The target is a bacterial cysteine methyltransferase.

Target sequence: MKTEHHSTLHQRIFDLVEAIPAGKVATYGQIGAIVGGCSGRIVGFALASLRYTEDRQVPWQRVINRQGKISLTGPDAALQRALLEDEGVRFDTEGVIDLAEFGWKT

Starting minibinder sequence: GPSEEAREKLKEAFRTAGEIAAKYPPRIVDIAMKVIVLHAAEAGFTDAEEVIEIHEEVLRGNPYYDYLLELLEKHLKELQ

The predicted pose of the binder on its target:
Amino acid sequence: MKTEHHSTLHQRIFDLVEAIPAGKVATYGQIGAIVGGCSGRIVGFALASLRYTEDRQVPWQRVINRQGKISLTGPDAALQRALLEDEGVRFDTEGVIDLAEFGWKT
Amino acid sequence: GPSEEAREKLKEAFRTAGEIAAKYPPRIVDIAMKVIVLHAAEAGFTDAEEVIEIHEEVLRGNPYYDYLLELLEKHLKELQ
Repeated sequence: MKTEHHSTLHQRIFDLVEAIPAGKVATYGQIGAIVGGCSGRIVGFALASLRYTEDRQVPWQRVINRQGKISLTGPDAALQRALLEDEGVRFDTEGVIDLAEFGWKT
Repeated sequence: GPSEEAREKLKEAFRTAGEIAAKYPPRIVDIAMKVIVLHAAEAGFTDAEEVIEIHEEVLRGNPYYDYLLELLEKHLKELQ
């Protein structure tokens, strides 16, 4: 039965996030809409579940909120910003990423 | 030499590295240290011993000190 192979919702989210190029970003809602059957909130929970592990190198840093901002706080936010800056993403003085320039065009 | 503002930013970056070392996997911590070293070079820190001294000033007593120092020294050497 070849039809038994399937990806979980989380695996589909991870597969899509892995496709975001370095130097580009996507919003939680954008990912949820493309995956289908999940909200941006579900995407956020999925990415949080792997953020601290070595199991899979999903570029969770490339997913931000709909305002073009990092939704994490404290050292976690500083880390995400550093990872994105290393990829060439820029933030304005209010911590906003220009989605017209850096947004992933699927 | 580097400005006082640049020195304070480097200290803040090392504090962040110390906090993320407890939470994030080694690959991520390694990238964070690489970024810190590149930003330090851009800010005018050309003396590796000075950067290491600032790292010690901030992270002395941190449980991950030896690990973070190893990463720091690796990236300082690779910059050359």

Nothing here comes from a binding measurement; every structure and every effect is a prediction.

What happens when the starting binder receives T16->I in helix 1 and L38->R in helix 2?

Computed binding goes up. T16 rests only on the target's P75, whereas I16 also reaches A78, two nonpolar residues that suit a hydrophobic side chain. L38 has no lasting contact, while R38 grazes the target's acidic D86, and the binder's R27 gains a hydrogen bond to the target's Q57. Either mutation could be responsible. Both are kept, and this design becomes the template, the best so far and the basis for comparison.

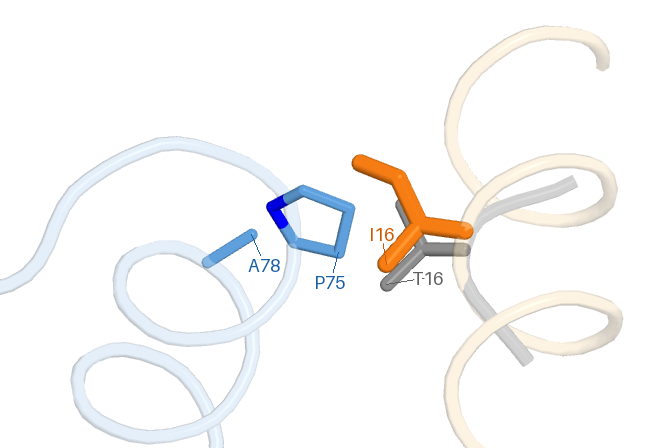
T16->I is shown beside target residues P75 and A78, with the old side chain in gray, the new one in orange and the target's residues in blue. Here and below, any dashes link polar atoms that lie close in one sampled model; the text goes by what most predictions agree on, which may be fewer bonds.

How does the template respond to I16->A together with V35->R in helix 2?

This design is far less likely to bind, by the model, and is discarded. In the template, I16 lies against the target's P75 and A78, and V35 against A82 and D86. The variant cannot be placed reliably, so its contacts are unknown. Alanine may be too short for the first site, or arginine too bulky for the second.

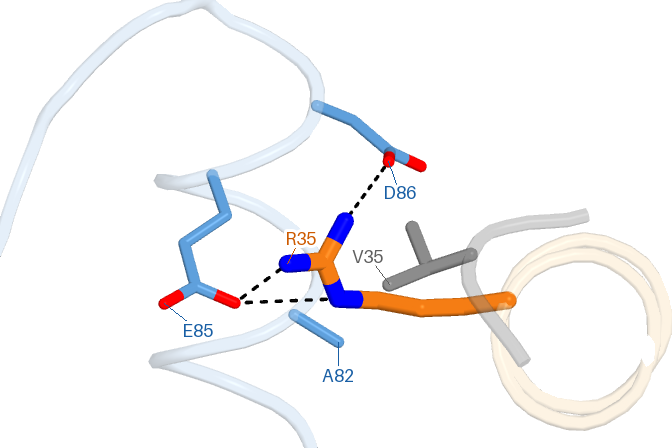
V35->R is shown with target residues A82, E85 and D86.

What do I31->L and H39->K, both in helix 2, do?

The pair is predicted to be neutral, and the template stays. L31 keeps isoleucine's contact with the target's L83 but not with D86, and K39 replaces a hydrogen bond to the target's E85 with a salt bridge. Elsewhere, the binder's Y24 and P26 gain packing against the target's D76 and E54, respectively, while R27 loses its hydrogen bond to Q57, I28 its contact with L83 and K34 its salt bridge to D86. The gains and losses may roughly cancel.

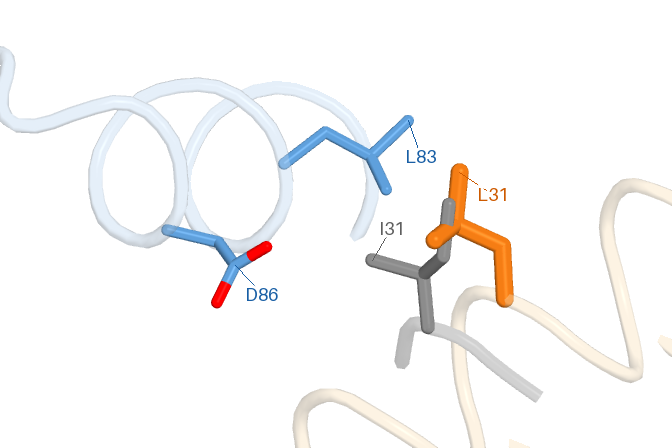
I31->L is shown with target residues L83 and D86.

What is the effect of Y65->K and E73->K in helix 4?

The design outperforms the template in silico and replaces it, so both lysines carry forward. Neither position has a steady contact with the target before or after, and the only addition is the binder's P26 meeting the target's E54. The contacts do not clearly explain the gain. Added positive charge might complement a site rich in acidic residues.

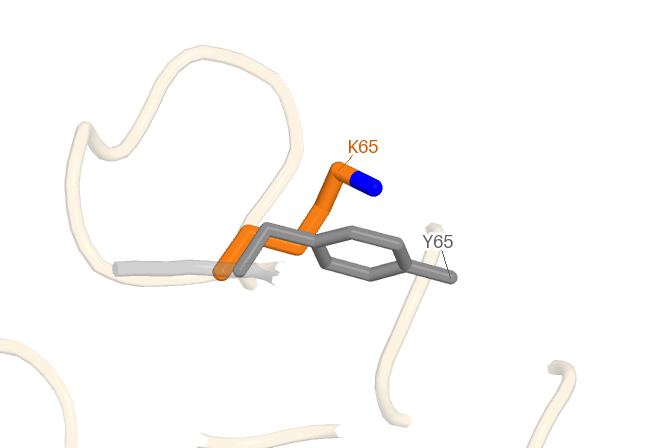
Y65->K is shown, with no target residue near enough to be drawn.

How does I31->T fare on its own?

Computed binding is about unchanged, and I31 is retained. Threonine touches the target's L83 and D86 just as isoleucine does. With one nonpolar and one charged neighbour, this position seems not to require a large hydrophobic side chain.

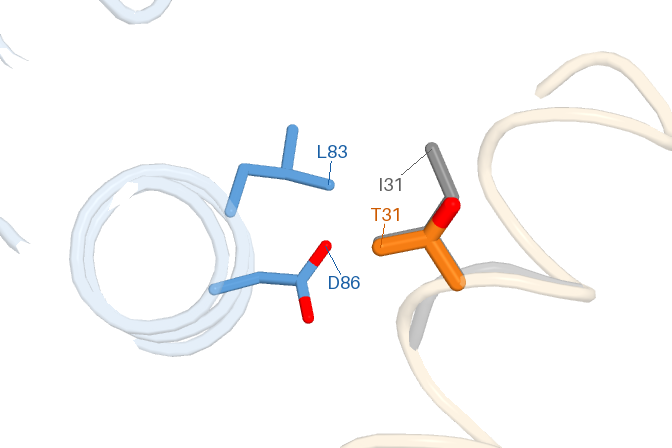
I31->T is shown with target residues L83 and D86.

What follows from I28->L, near the start of helix 2?

This design is expected to be a much stronger binder, and it becomes the template. Both isomers sit against the target's L79 and L83, so their partners alone do not explain the difference. The binder's H39 gains a hydrogen bond to the target's E85, while P26 loses touch with E54. Leucine branches one carbon farther from the backbone than isoleucine and generally suits helices better, so it may fit this hydrophobic patch with less strain.

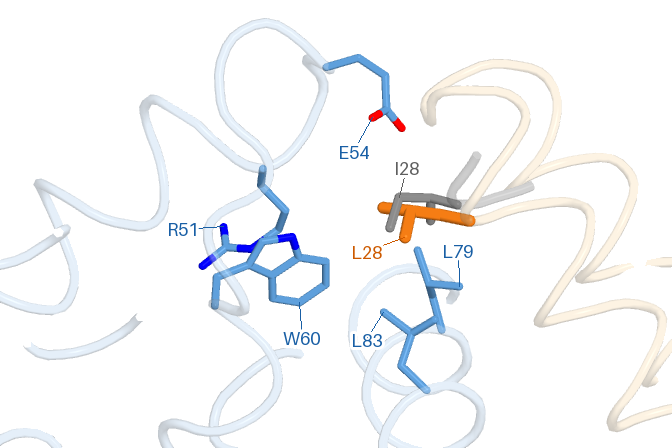
I28->L is shown with target residues R51, E54, W60, L79 and L83.

What if Y24->S, in the loop between helices 1 and 2, is combined with I31->N?

Computed binding drops sharply, and the template is kept. Y24 nestles among the target's R51, Y52, W60 and L79 and hydrogen bonds to D76, while I31 touches L83 and D86. No dependable binding arrangement emerges for the variant. Serine is too small to fill in for an aromatic ring, and position 31 tolerates polar threonine, so the tyrosine's loss is the likelier cause, though asparagine may contribute.

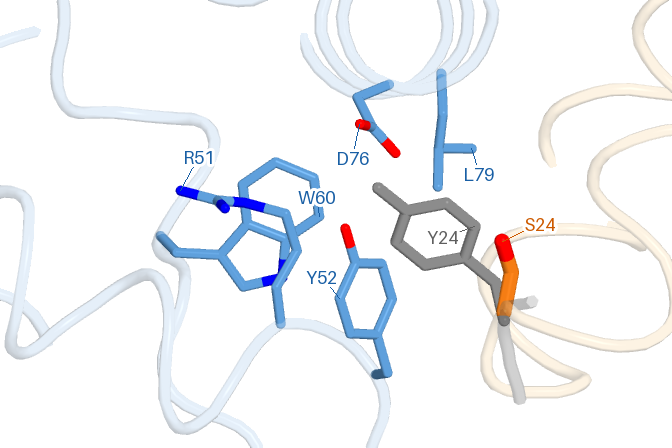
Y24->S is shown with target residues R51, Y52, W60, D76 and L79, with the variant overlaid on the template's pose.

Where do P25->A, in the same loop, and I31->M leave the design?

It underperforms in silico by a wide margin, and neither mutation is kept. The template's P25 lies along the target's Y52, T53 and E54, and I31 meets L83 and D86, but the variant's position on the target is uncertain. Proline may both fit that target loop and stiffen the backbone next to the binder's Y24. A cost from the longer methionine cannot be excluded.

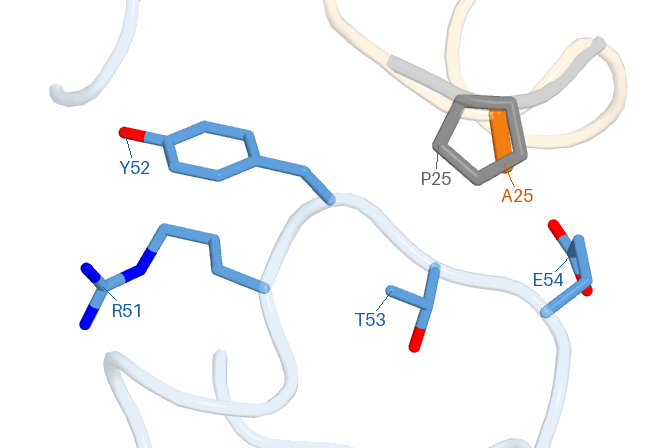
P25->A is shown with target residues R51, Y52, T53 and E54, with the variant overlaid on the template's pose.

How do R27->P and A32->P in helix 2 affect the binder?

Together they are predicted to be strongly deleterious, so the template stands. R27 leans on the target's Q57 and A32 only brushes L79 and A82; with the prolines, no trustworthy complex is found. Proline lacks the backbone hydrogen that helical bonding needs, so, especially at position 32, it may distort the helix that carries much of the interface.

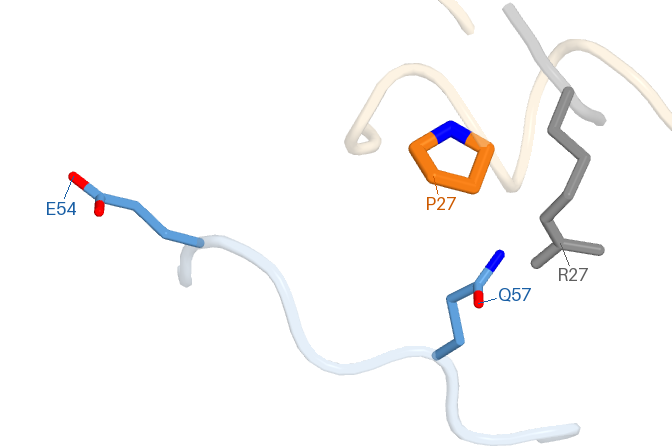
R27->P is shown with target residues E54 and Q57.

What comes of pairing P25->W with R38->N?

A weaker binder is expected, and the design is set aside. W25 still meets the target's T53 and E54 but loses proline's contact with Y52. R38 forms a salt bridge with the target's D86 in the current template, whereas the shorter, uncharged N38 has no stable partner. Either loss could account for the decline.

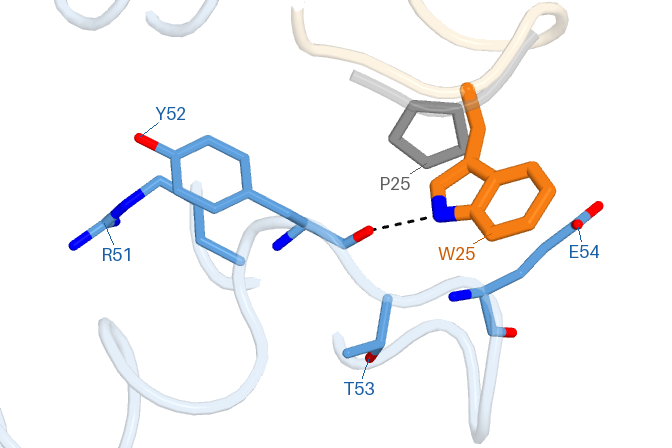
P25->W is shown with target residues R51, Y52, T53 and E54.

How does a design with I16->T and L28->Q compare?

By the model, it is about as likely to bind as the template, which remains in place. T16 keeps the target's P75 but gives up A78, Q28 lies against L79 and L83 as leucine does, and the binder's R27 loses contact with the target's Q57. Glutamine is polar but, like leucine, unbranched at the beta carbon, the first of the side chain. Shape may therefore matter more than hydrophobicity at position 28, although the two mutations could mask each other.

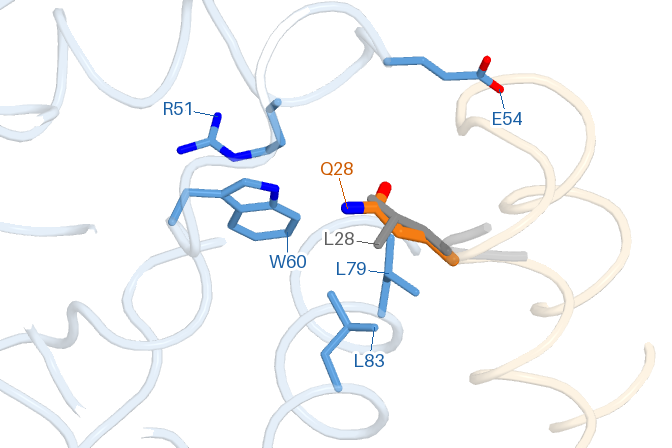
L28->Q is shown with target residues R51, E54, W60, L79 and L83.

What does the single mutation Y24->E do?

It makes the design much less likely to bind, by the model, and is rejected. The variant has no convincing placement on the target. Glutamate offers no ring for the target's R51, Y52, W60 and L79, and it would bring a negative charge near D76, tyrosine's hydrogen bond partner. Because nothing else changes, the predicted loss belongs to position 24.

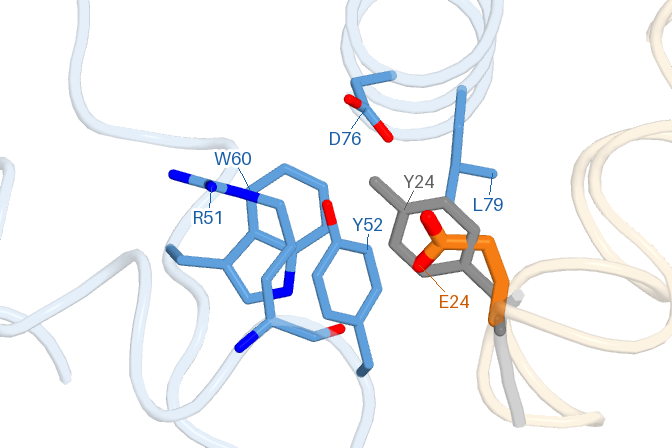
Y24->E is shown with target residues R51, Y52, W60, D76 and L79, with the variant overlaid on the template's pose.

What results from E19->N in helix 1 along with P25->H?

Computed binding goes down, and the template is unchanged. N19 touches the target's P75 as E19 does, but H25 keeps only E54, losing the target's Y52 and T53. This points to position 25 and agrees with the other designs that replace this proline, although each of them also carries a second mutation.

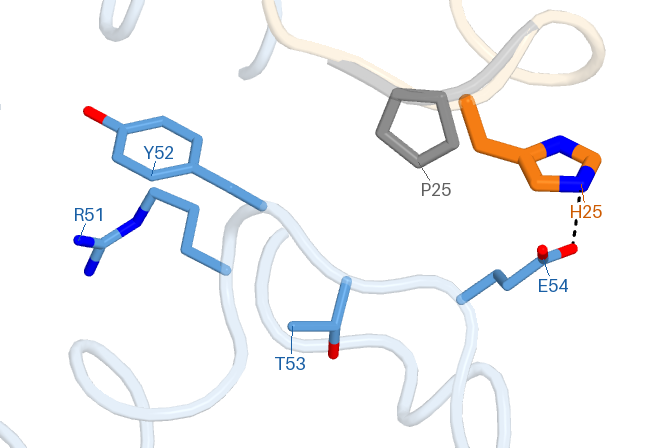
P25->H is shown with target residues R51, Y52, T53 and E54.

How does P2->M, near the binder's N terminus, turn out?

It performs on a par with the template in silico and is not adopted. Neither proline nor methionine engages the target steadily from here, which probably explains the indifference.

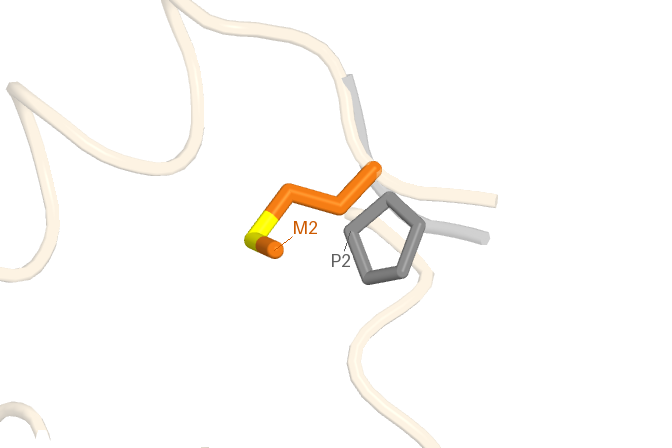
P2->M is shown, with no target residue near enough to be drawn.

What happens when E19->D and L28->V each shorten a side chain?

The design is expected to be a far weaker binder and is dropped. D19 still touches the target's P75, and V28 still meets L79 and L83, so the contacts give no explanation. Valine is beta-branched like isoleucine, which also does much worse than leucine here. That suggests a shape problem at position 28, but D19 may share the blame.

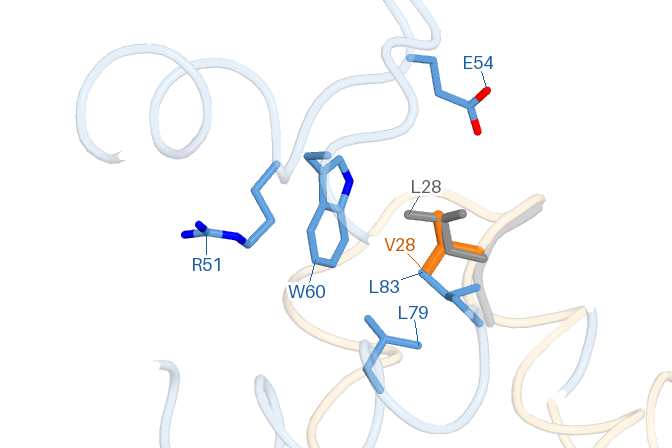
L28->V is shown with target residues R51, E54, W60, L79 and L83.

What does V35->I in helix 2 bring?

The mutation is predicted to be neutral, and V35 stays. Isoleucine preserves valine's contacts with the target's A82 and D86 and adds E85. An extra methyl group against a charged residue apparently offers little.

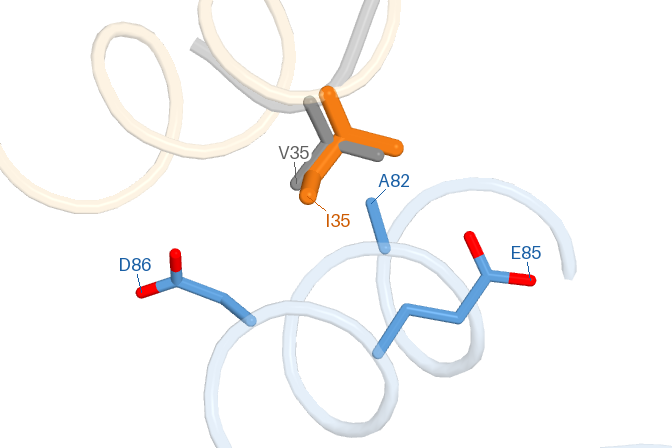
V35->I is shown with target residues A82, E85 and D86.

The best design overall carries T16->I, I28->L, L38->R, Y65->K and E73->K. It is expected to be a far stronger binder than the starting design, and its interface is predicted with confidence.

Final sequence: GPSEEAREKLKEAFRIAGEIAAKYPPRLVDIAMKVIVRHAAEAGFTDAEEVIEIHEEVLRGNPYKDYLLELLKKHLKELQ

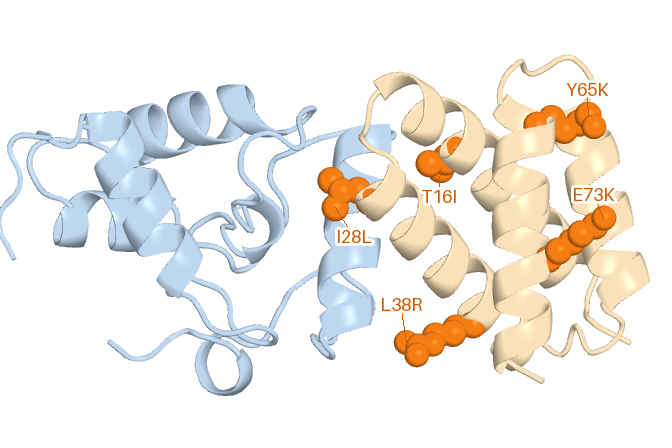
The whole final complex is shown with the target in pale blue, the binder in pale orange and the side chains that differ from the start as orange spheres.

The predictions favor a binder built around positions 24, 25 and 28. Tyrosine at 24 sets its ring among the target's R51, Y52, W60 and L79 and hydrogen bonds to D76. Proline at 25 follows the target's Y52, T53 and E54, and designs with alanine, tryptophan or histidine there all do worse, albeit with a second mutation. Against the target's L79 and L83, position 28 favors leucine, with glutamine apparently tolerated and beta-branched side chains apparently disfavored.

Around this core, the binder's I16, E19 and I20 cover the target's P75, and polar side chains meet the target's acids: K23 pairs with D76, K34 and R38 pair with D86, and H39 hydrogen bonds to E85. Position 31 accepts isoleucine, threonine and probably leucine, position 35 accepts valine or isoleucine, and lysines at 65 and 73 are favored as a pair despite lying outside the interface. The predictions argue against a small or acidic residue at 24 and, on the evidence of paired mutations, against prolines at 27 and 32 or alanine at 16 combined with arginine at 35.